Researcher: A histidine sits near the end of a short helix on our target, an Abi family protein from Xanthomonas, and both chains of an antibody Fv reach toward it.

The target sequence is: MTKTTFSKTAATPEQLLAKLRHAGLECSPAYEPTALAYLTCVGGYRLKGYWFHLIDPTSKKFPPGIRFEDIAARYEFDRNLRALTISAIDRLEVAIRTVMANYLSLKHSPTGF

The starting Fv is: VH: EVQLQQSGAELVRPGALVKLSCKASGFTFTDYSMHWVKQRPEQGLELIGWIVPESGKTIYDPKFQDKASITADTSSNTAYLQLSSLTSEDTAVYYCARANLGQIEYWGQGTTLTVSS VL: DIKMTQSPSSMSASLGESVTITCKASRDIKKKLSWYQQKPWKSPKTLIYYANNLGDGVPSRFSGSGSGQDYSLTISSLESDDTATYYCLQGYDNPFTFGSGTKLELK

Co-folded model of the target and the binder:
């Protein structure tokens, strides 16, 4: 079993984009600055979670028609879903605290404890 | 698979104009740049210039700027190299090549141009 | 223009040996360096892109390394099929420039 020799010093965003395009990932010149921004700011390791399952394990190539935009869209969907989930949890927490506060006010009315 | 099919050999007279072609297949033509490389008999490789078919942007080596004109037709996935005012110095094999971020990955088979009086 | 100094200009080696060809750039080219093999009457073939990545179908006995200004191509376990001229190319700054080539012959 030959070990992959691709893991060593961290690839720069440009080097990583070159490898992805060599593997068949579509990325137009007009989109390159955006693709490089994703690889720089989000990081190749984090973004890899959104493309590794698309690569044929035998050929080490993407299927035809997979674009960098598609990977970025999946990342953005997950990010937006996390943001919405956090907002929903925050609203629920506020509601729970309000109900708890009202209940405790009634329990501490003058007739008791 | 990536393929670059170049036009056939040319025999032309000094002072003439010639247009060489390079038809691409097996990849999205507008995603890469197309380079043209000159090789005189028994000499090294010399880059003429390149085009980004998506935008039409071209870059030339200054020594070829008044000699060569590079164009691309995205409807036919074909890149072109036009050479003008031909002299015996233009006798060479001309290669087209697909590049990715300045790195040539695939080469055409070459077109032999012979300029003879 | 970035000058590429390729050495040696020619070399001879025996089957099974390892050889190393070098290219030195006149300034930092950020690993935007590729290697090509050309046999007589044939078009060049891409061996290495972005300093150390193998091209399609290139045997693993070819390897590239380097950074900054200094790059090398190593061919281990030489085979008779490796007789060719080898070129480097910098793709960092226009105009992109080739090295002068290294002819490799087997003894």
């Amino acid at each position: 079993m030959t070990k992959t020799t691709f893991s060593k010093t961290a690839a720069t965003p440009e080097q990583l984009l070159a490898k992805l395009r060599h593997a068949g990932l579509e990325c137009s010149p007009a989109y390159e600055p955006t693709a490089l921004a994703y690889l720089t700011c989000v990081g190749g390791y984090r973004l890899k979670g959104y493309w590794f399952h698309l690569i044929d394990p035998t050929s080490k190539k993407f299927p035809p028609g997979i674009r960098f935009e598609d990977i970025a869209a999946r990342y953005e969907f997950d990010r937006n879903l996390r943001a919405l989930t956090i907002s929903a949890i925050d609203r629920l927490e506020v509601a729970i605290r309000t109900v708890m506060a009202n209940y405790l006010s009634l329990k501490h009315s003058p007739t008791g404890f | 698979e990536v393929q670059l099919q170049q036009s056939g050999a040319e025999l032309v007279r000094p002072g003439a104009l010639v247009k060489l072609s390079c038809k691409a297949s097996g990849f999205t033509f507008t995603d890469y740049s197309m380079h043209w490389v000159k090789q005189r008999p028994e000499q090294g490789l010399e880059l003429i210039g390149w085009i980004v078919p998506e935008s039409g942007k071209t870059i030339y080596d200054p020594k070829f700027q008044d000699k060569a004109s590079i164009t691309a037709d995205t409807s036919s996935n074909t890149a072109y190299l036009q050479l003008s005012s031909l002299t015996s110095e233009d006798t060479a094999v001309y290669y087209c090549a697909r590049a990715n971020l300045g790195q040539i990955e695939y080469w055409g088979q070459g077109t032999t141009l012979t300029v003879s009086s | 223009d970035i000058k590429m100094t390729q050495s040696p200009s020619s070399m001879s080696a025996s089957l099974g040996e390892s050889v190393t060809i070098t290219c030195k750039a006149s300034r930092d080219i950020k690993k935007k360096l590729s290697w090509y093999q050309q046999k007589p009457w044939k078009s060049p073939k891409t061996l290495i892109y972005y300093a150390n990545n193998l091209g399609d179908g290139v045997p693993s006995r070819f390897s590239g390394s380097g950074s900054g200004q200094d790059y090398s191509l190593t061919i281990s376990s030489l085979e008779s099929d490796d007789t060719a001229t080898y070129y480097c190319l910098q793709g960092y700054d226009n105009p992109f420039t080739f090295g002068s080539g290294t002819k490799l012959e087997l003894k």

How do they fit together?

Modeller: Every structure and outcome here is computed, with binding judged from predicted complexes rather than measured. Numbering runs sequentially along each chain, without an antibody scheme. That histidine is the target's His22. The light chain and CDR-H3 cover its helix from Glu14 onward, while the other heavy-chain loops meet the following stretch, Glu26 to Ala30. Each variant is compared with the incumbent, the best design so far.

Researcher: Is light-chain Tyr50Val a help, a hindrance or neither?

Modeller: A predicted hindrance. This CDR-L2 tyrosine lies across the target's Glu14, Gln15 and Ala18. Valine keeps Gln15 and Ala18 and makes a backbone hydrogen bond to Gln15, which light-chain Lys31 now also touches, but it loses Glu14. A small branched side chain probably covers too little of the helix.

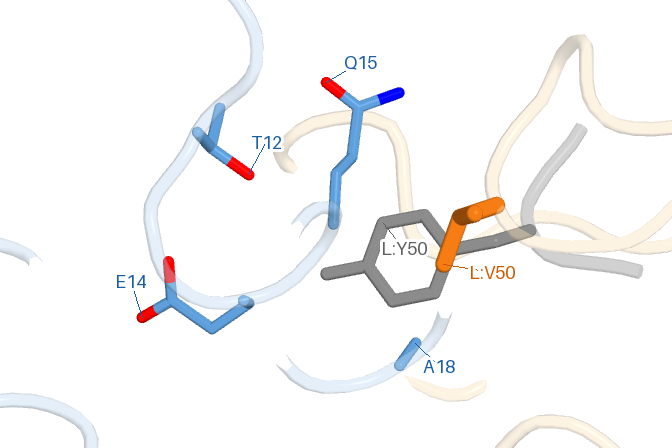
Light-chain Tyr50Val near target Glu14, Gln15 and Ala18, with the old side chain gray, the new one orange and the target's residues blue. Dashes in these pictures mark polar contacts in a single prediction; only those that persist from model to model count as bonds in the text.

Researcher: Does light-chain Tyr50Arg improve on the incumbent?

Modeller: No, predicted binding declines sharply. The variant has no dependable pose, so I cannot assign it contacts. Arginine could in principle pair with the target's Glu14, but a flexible, charged chain seems a poor substitute for a flat ring against Gln15 and Ala18.

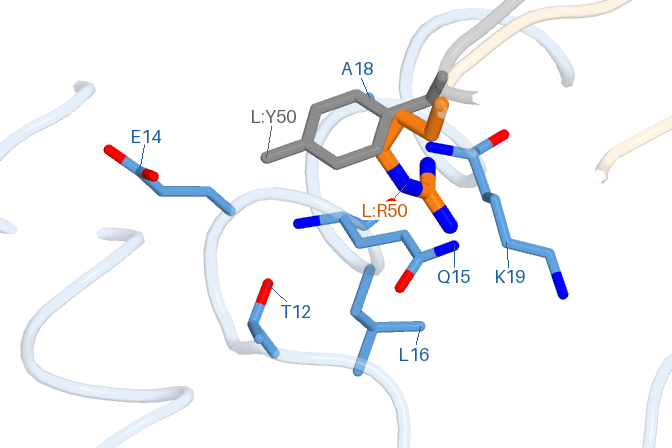
Light-chain Tyr50Arg laid onto the earlier design's pose, near target Glu14, Gln15, Ala18 and Lys19.

Researcher: Rank light-chain Lys30Asn against the incumbent.

Modeller: They look equivalent in the predictions. Neither side chain at this CDR-L1 position keeps hold of the target, which may explain why losing the charge matters so little. Elsewhere, heavy-chain Asp31 trades a backbone hydrogen bond to the target's Arg21 for contact with Glu26. The starting design stays.

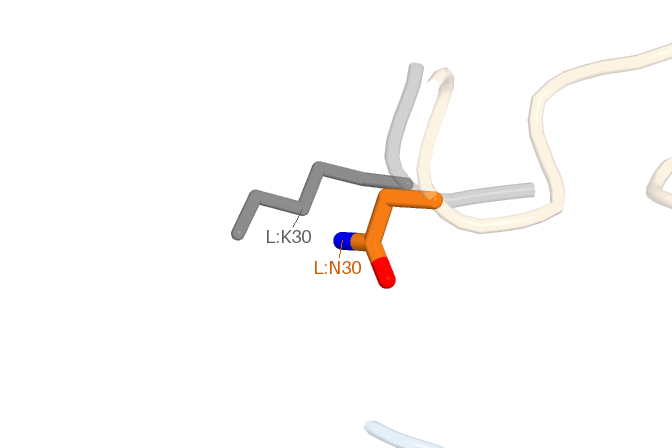
Light-chain Lys30Asn, with no target residue close enough to be drawn.

Researcher: Does light-chain Asp56Gln hold the target more tightly?

Modeller: Seemingly not; its modelled grip loosens greatly. The CDR-L2 aspartate hydrogen-bonds to the target's His22 and forms a salt bridge with Lys61. With glutamine, the complex cannot be placed with confidence. Glutamine can still make hydrogen bonds, but it is longer and neutral, so the missing charge is a likely contributor.

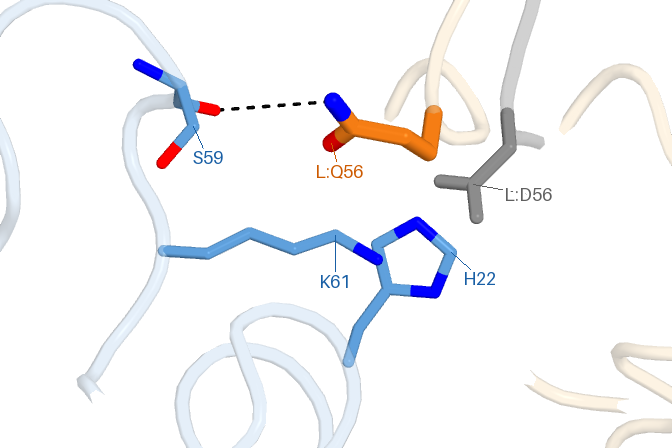
Light-chain Asp56Gln beside target His22, Ser59 and Lys61.

Researcher: True or false: light-chain Lys31Leu together with light-chain Asn53Phe binds less tightly than the incumbent.

Modeller: False; it is predicted to bind more tightly, and becomes the incumbent. In CDR-L1, the lysine only grazes the target's Thr9 and Gln15, whereas leucine rests against Gln15. In CDR-L2, phenylalanine keeps the asparagine's contact with Lys19 and adds Gln15. Heavy-chain Asp31 also gains contact with the target's Glu26, and heavy-chain Tyr106 with His22. Glutamine and lysine have hydrocarbon stems that nonpolar groups can cover, which may explain the gain, though neither swap can take the credit alone.

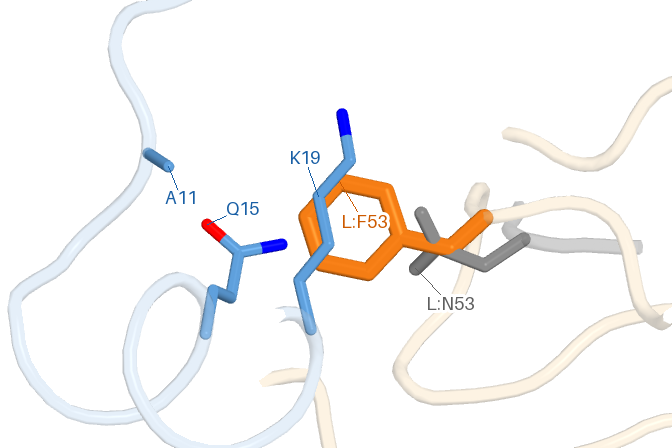
Light-chain Asn53Phe near target Ala11, Gln15 and Lys19.

Researcher: Is binding preserved, improved or reduced by heavy-chain Asp31His?

Modeller: Preserved, by prediction. This CDR-H1 aspartate sits close to the like charge of the target's Glu26, but hydrogen-bonds to the backbone of Cys27 and Ser28, and through its own backbone to Arg21. Histidine removes the repulsion, hydrogen-bonds to Glu26 and lies along Glu26 to Ser28, but gives up those earlier bonds. Gains and losses may cancel. The aspartate stays.

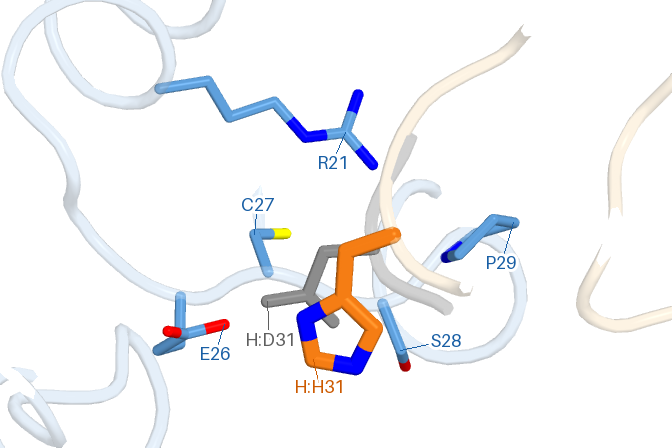
Heavy-chain Asp31His beside target Arg21, Glu26, Cys27 and Ser28.

Researcher: What is your verdict on heavy-chain Gly102Lys?

Modeller: A hindrance, as modelled. Neither residue at this CDR-H3 position has a lasting target contact, and heavy-chain Asn100 even gains packing against the target's Ala18, so the contacts do not explain the decline. The loop may need glycine's flexibility or small size.

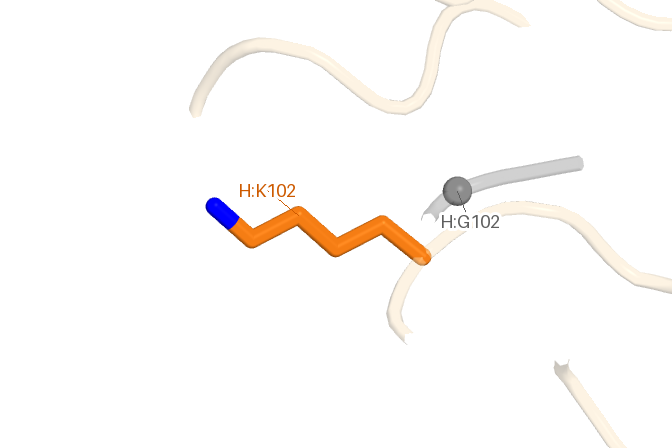
Heavy-chain Gly102Lys, with no target residue near enough to show.

Researcher: Against the incumbent, does light-chain Leu31Asn improve binding?

Modeller: No, binding is expected to decline. Leucine rests on the target's Gln15, which asparagine hardly reaches. Heavy-chain Leu101 also loses the target's Glu32 and light-chain Tyr49 loses Lys19, although heavy-chain Asn100 gains Ala18. This suggests that nonpolar cover suits this spot better than a short polar group.

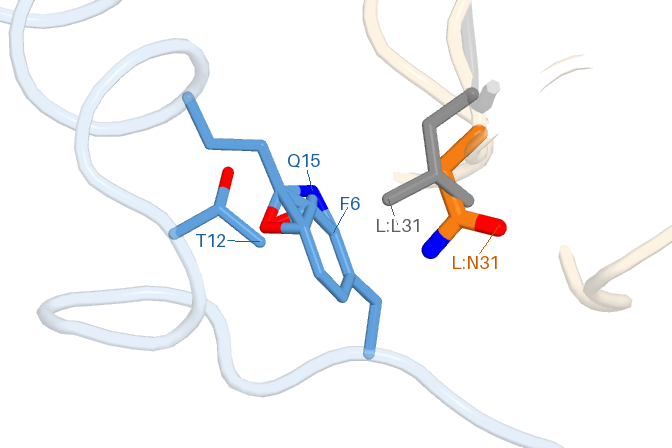
Light-chain Leu31Asn near target Phe6, Thr12 and Gln15.

Researcher: Which binds more strongly, the incumbent or heavy-chain Tyr32Gly with light-chain Tyr50Glu?

Modeller: The incumbent, by a wide predicted margin. Heavy-chain Tyr32, in CDR-H1, hydrogen-bonds to the backbone of the target's Arg21, and glycine has no side chain to do that. The light-chain swap replaces the ring over the helix with an acid that could repel the target's Glu14. No reliable pose emerges, and either swap or both could be responsible.

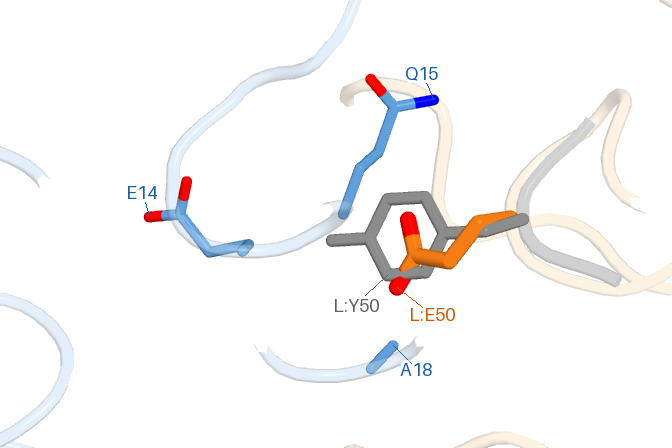
Light-chain Tyr50Glu beside target Glu14, Gln15 and Ala18.

Researcher: Do heavy-chain Leu101Glu and light-chain Tyr49Asn together tighten the hold?

Modeller: Apparently not; the computed hold is far weaker, with no trustworthy pose. The CDR-H3 leucine sits against the target's Leu17, Ala18 and Glu32, an unpromising place for a negative charge. The tyrosine, a framework residue, spans the target's Ala18, Lys19 and His22, probably too much for asparagine to cover. Their separate costs are unknown.

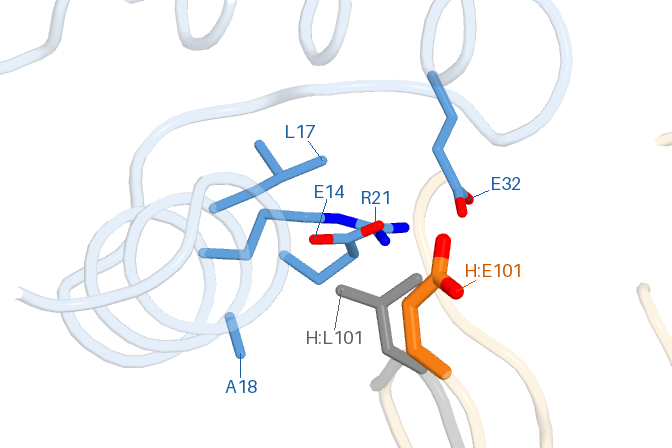
Heavy-chain Leu101Glu laid onto the earlier design's pose, among target Glu14, Leu17, Ala18, Arg21 and Glu32.

Researcher: True or false: heavy-chain Thr30His binds less tightly than the incumbent.

Modeller: False; predicted binding is roughly equal. Both side chains only brush the target's Pro29, so this CDR-H1 position seems too peripheral for the larger ring to matter. The threonine stays.

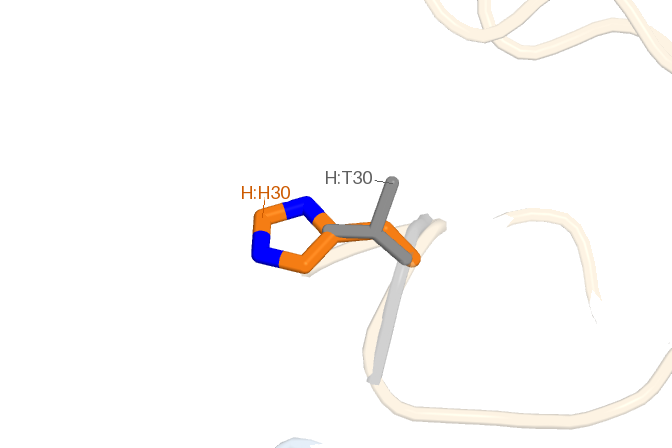
Heavy-chain Thr30His, with no target residue within drawing range.

Researcher: After heavy-chain Ser33Glu, is binding preserved, improved or reduced?

Modeller: Improved in the predictions, so this is the new incumbent. The contacts do not say why. Neither serine nor glutamate at this CDR-H1 position steadily touches the target. Meanwhile, heavy-chain Asp31 loses its backbone hydrogen bond to the target's Arg21, and heavy-chain Leu101 loses Glu32. An effect on loop shape or longer-range electrostatics is possible, but that is conjecture.

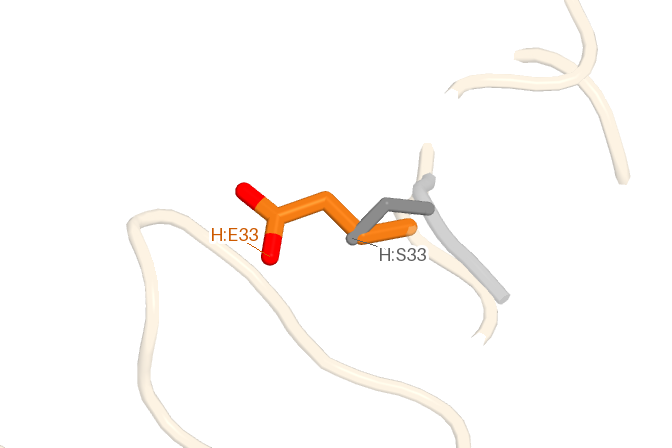
Heavy-chain Ser33Glu, with no target residue close enough to appear.

Researcher: Heavy-chain Glu105Tyr with light-chain Leu31Asn: help, hindrance or neither?

Modeller: A large predicted hindrance. The CDR-H3 glutamate lies against the target's His22 and hydrogen-bonds to it, whereas tyrosine leaves His22 and merely skims Ala18. The light-chain leucine, by now only lightly touching the target's Thr12 and Gln15, gives way to an asparagine with no stable contact. Heavy-chain Asp31 and Tyr32 lose hydrogen bonds to the target's backbone, though heavy-chain Glu54 gains one to Ser28 and heavy-chain Leu101 regains Glu32. Losing the His22 partner plausibly matters, but the asparagine is unfavorable alone on an earlier incumbent, so the tyrosine cannot take all the blame.

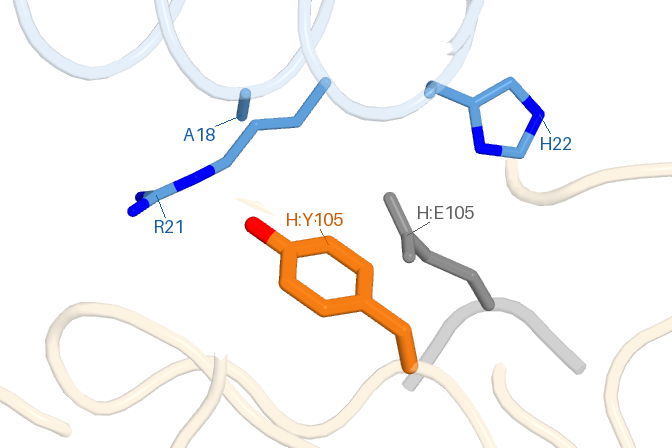
Heavy-chain Glu105Tyr near target Ala18, Arg21 and His22.

Researcher: Does light-chain Phe53Leu bind better than the incumbent?

Modeller: Yes, modelled binding improves, and the swap is kept. Leucine covers the same target residues as phenylalanine, Gln15 and Lys19, while neighboring light-chain Asn52 gains a hydrogen bond to Gln15. The position evidently does not require a ring. A smaller nonpolar side chain may preserve the packing while leaving its neighbor room to bond.

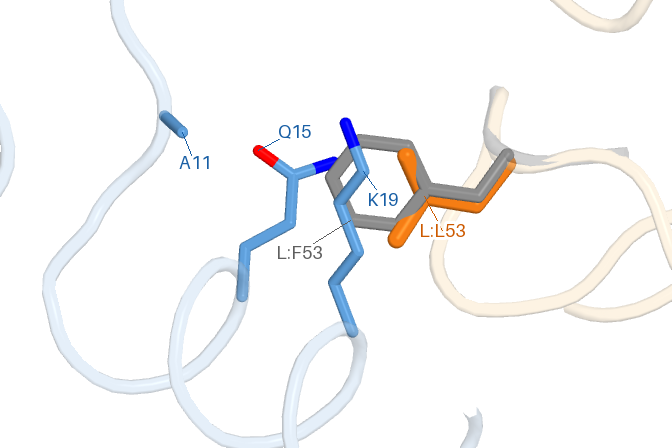
Light-chain Phe53Leu near target Ala11, Gln15 and Lys19.

Researcher: Where does light-chain Asp56Gly rank against the incumbent?

Modeller: The incumbent is predicted to bind more strongly. Glycine still hydrogen-bonds to the target's His22 through its backbone, but the salt bridge to Lys61 disappears. Glycine and glutamine both lack the negative charge and both fall short, which suggests the charge matters, though it does not explain glutamine's larger drop.

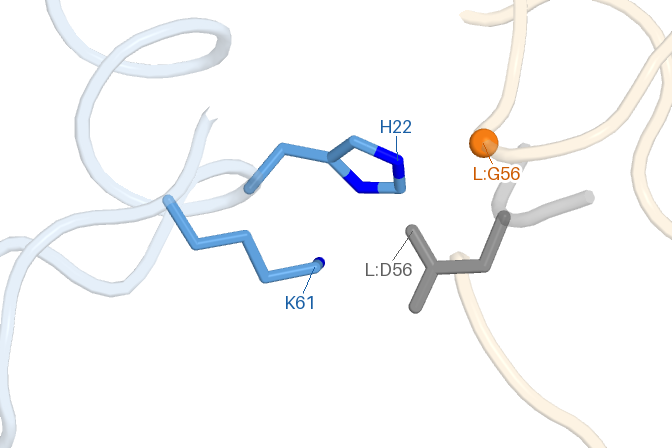
Light-chain Asp56Gly beside target His22 and Lys61.

Researcher: Which design comes out best overall?

Modeller: The one carrying heavy-chain Ser33Glu, light-chain Lys31Leu and light-chain Asn53Leu, the last reached by way of phenylalanine. Its predicted binding is far better than the start's, although confidence in the interface is only moderate.

Its sequence is: VH: EVQLQQSGAELVRPGALVKLSCKASGFTFTDYEMHWVKQRPEQGLELIGWIVPESGKTIYDPKFQDKASITADTSSNTAYLQLSSLTSEDTAVYYCARANLGQIEYWGQGTTLTVSS VL: DIKMTQSPSSMSASLGESVTITCKASRDIKLKLSWYQQKPWKSPKTLIYYANLLGDGVPSRFSGSGSGQDYSLTISSLESDDTATYYCLQGYDNPFTFGSGTKLELK

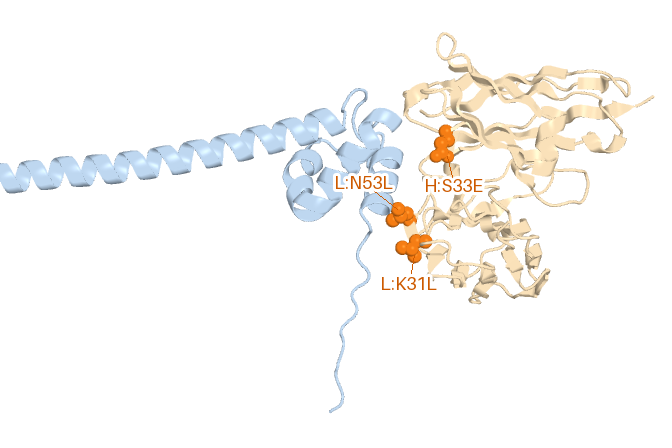
The whole final complex, with the target pale blue, the binder pale orange and the side chains that differ from the start as orange spheres.

Researcher: What does this target want from a binder?

Modeller: The predictions favor broad cover of the target's helix, edged with polar partners. That means tyrosine at light-chain 50, over Glu14, Gln15 and Ala18, and leucine at light-chain 31 and 53, near Gln15. For the target's His22 and Lys61, they favor aspartate at light-chain 56. Light-chain Tyr49 and heavy-chain Tyr32, Leu101 and Glu105 also look worth keeping, though each is changed only in a paired swap.

Other modelled contacts go untested, including light-chain Lys32's salt bridge to the target's Glu14, heavy-chain Asn100's hydrogen bond to Arg21, and heavy-chain Val52 and Glu54 against Pro29. Glutamate at heavy-chain 33 is favored for unclear reasons, while light-chain 30 and heavy-chain 30 and 31 tolerate the swaps tried.

The predictions argue against shrinking or charging light-chain Tyr50, neutralizing light-chain Asp56, putting asparagine at light-chain 31, or replacing heavy-chain Gly102 with lysine.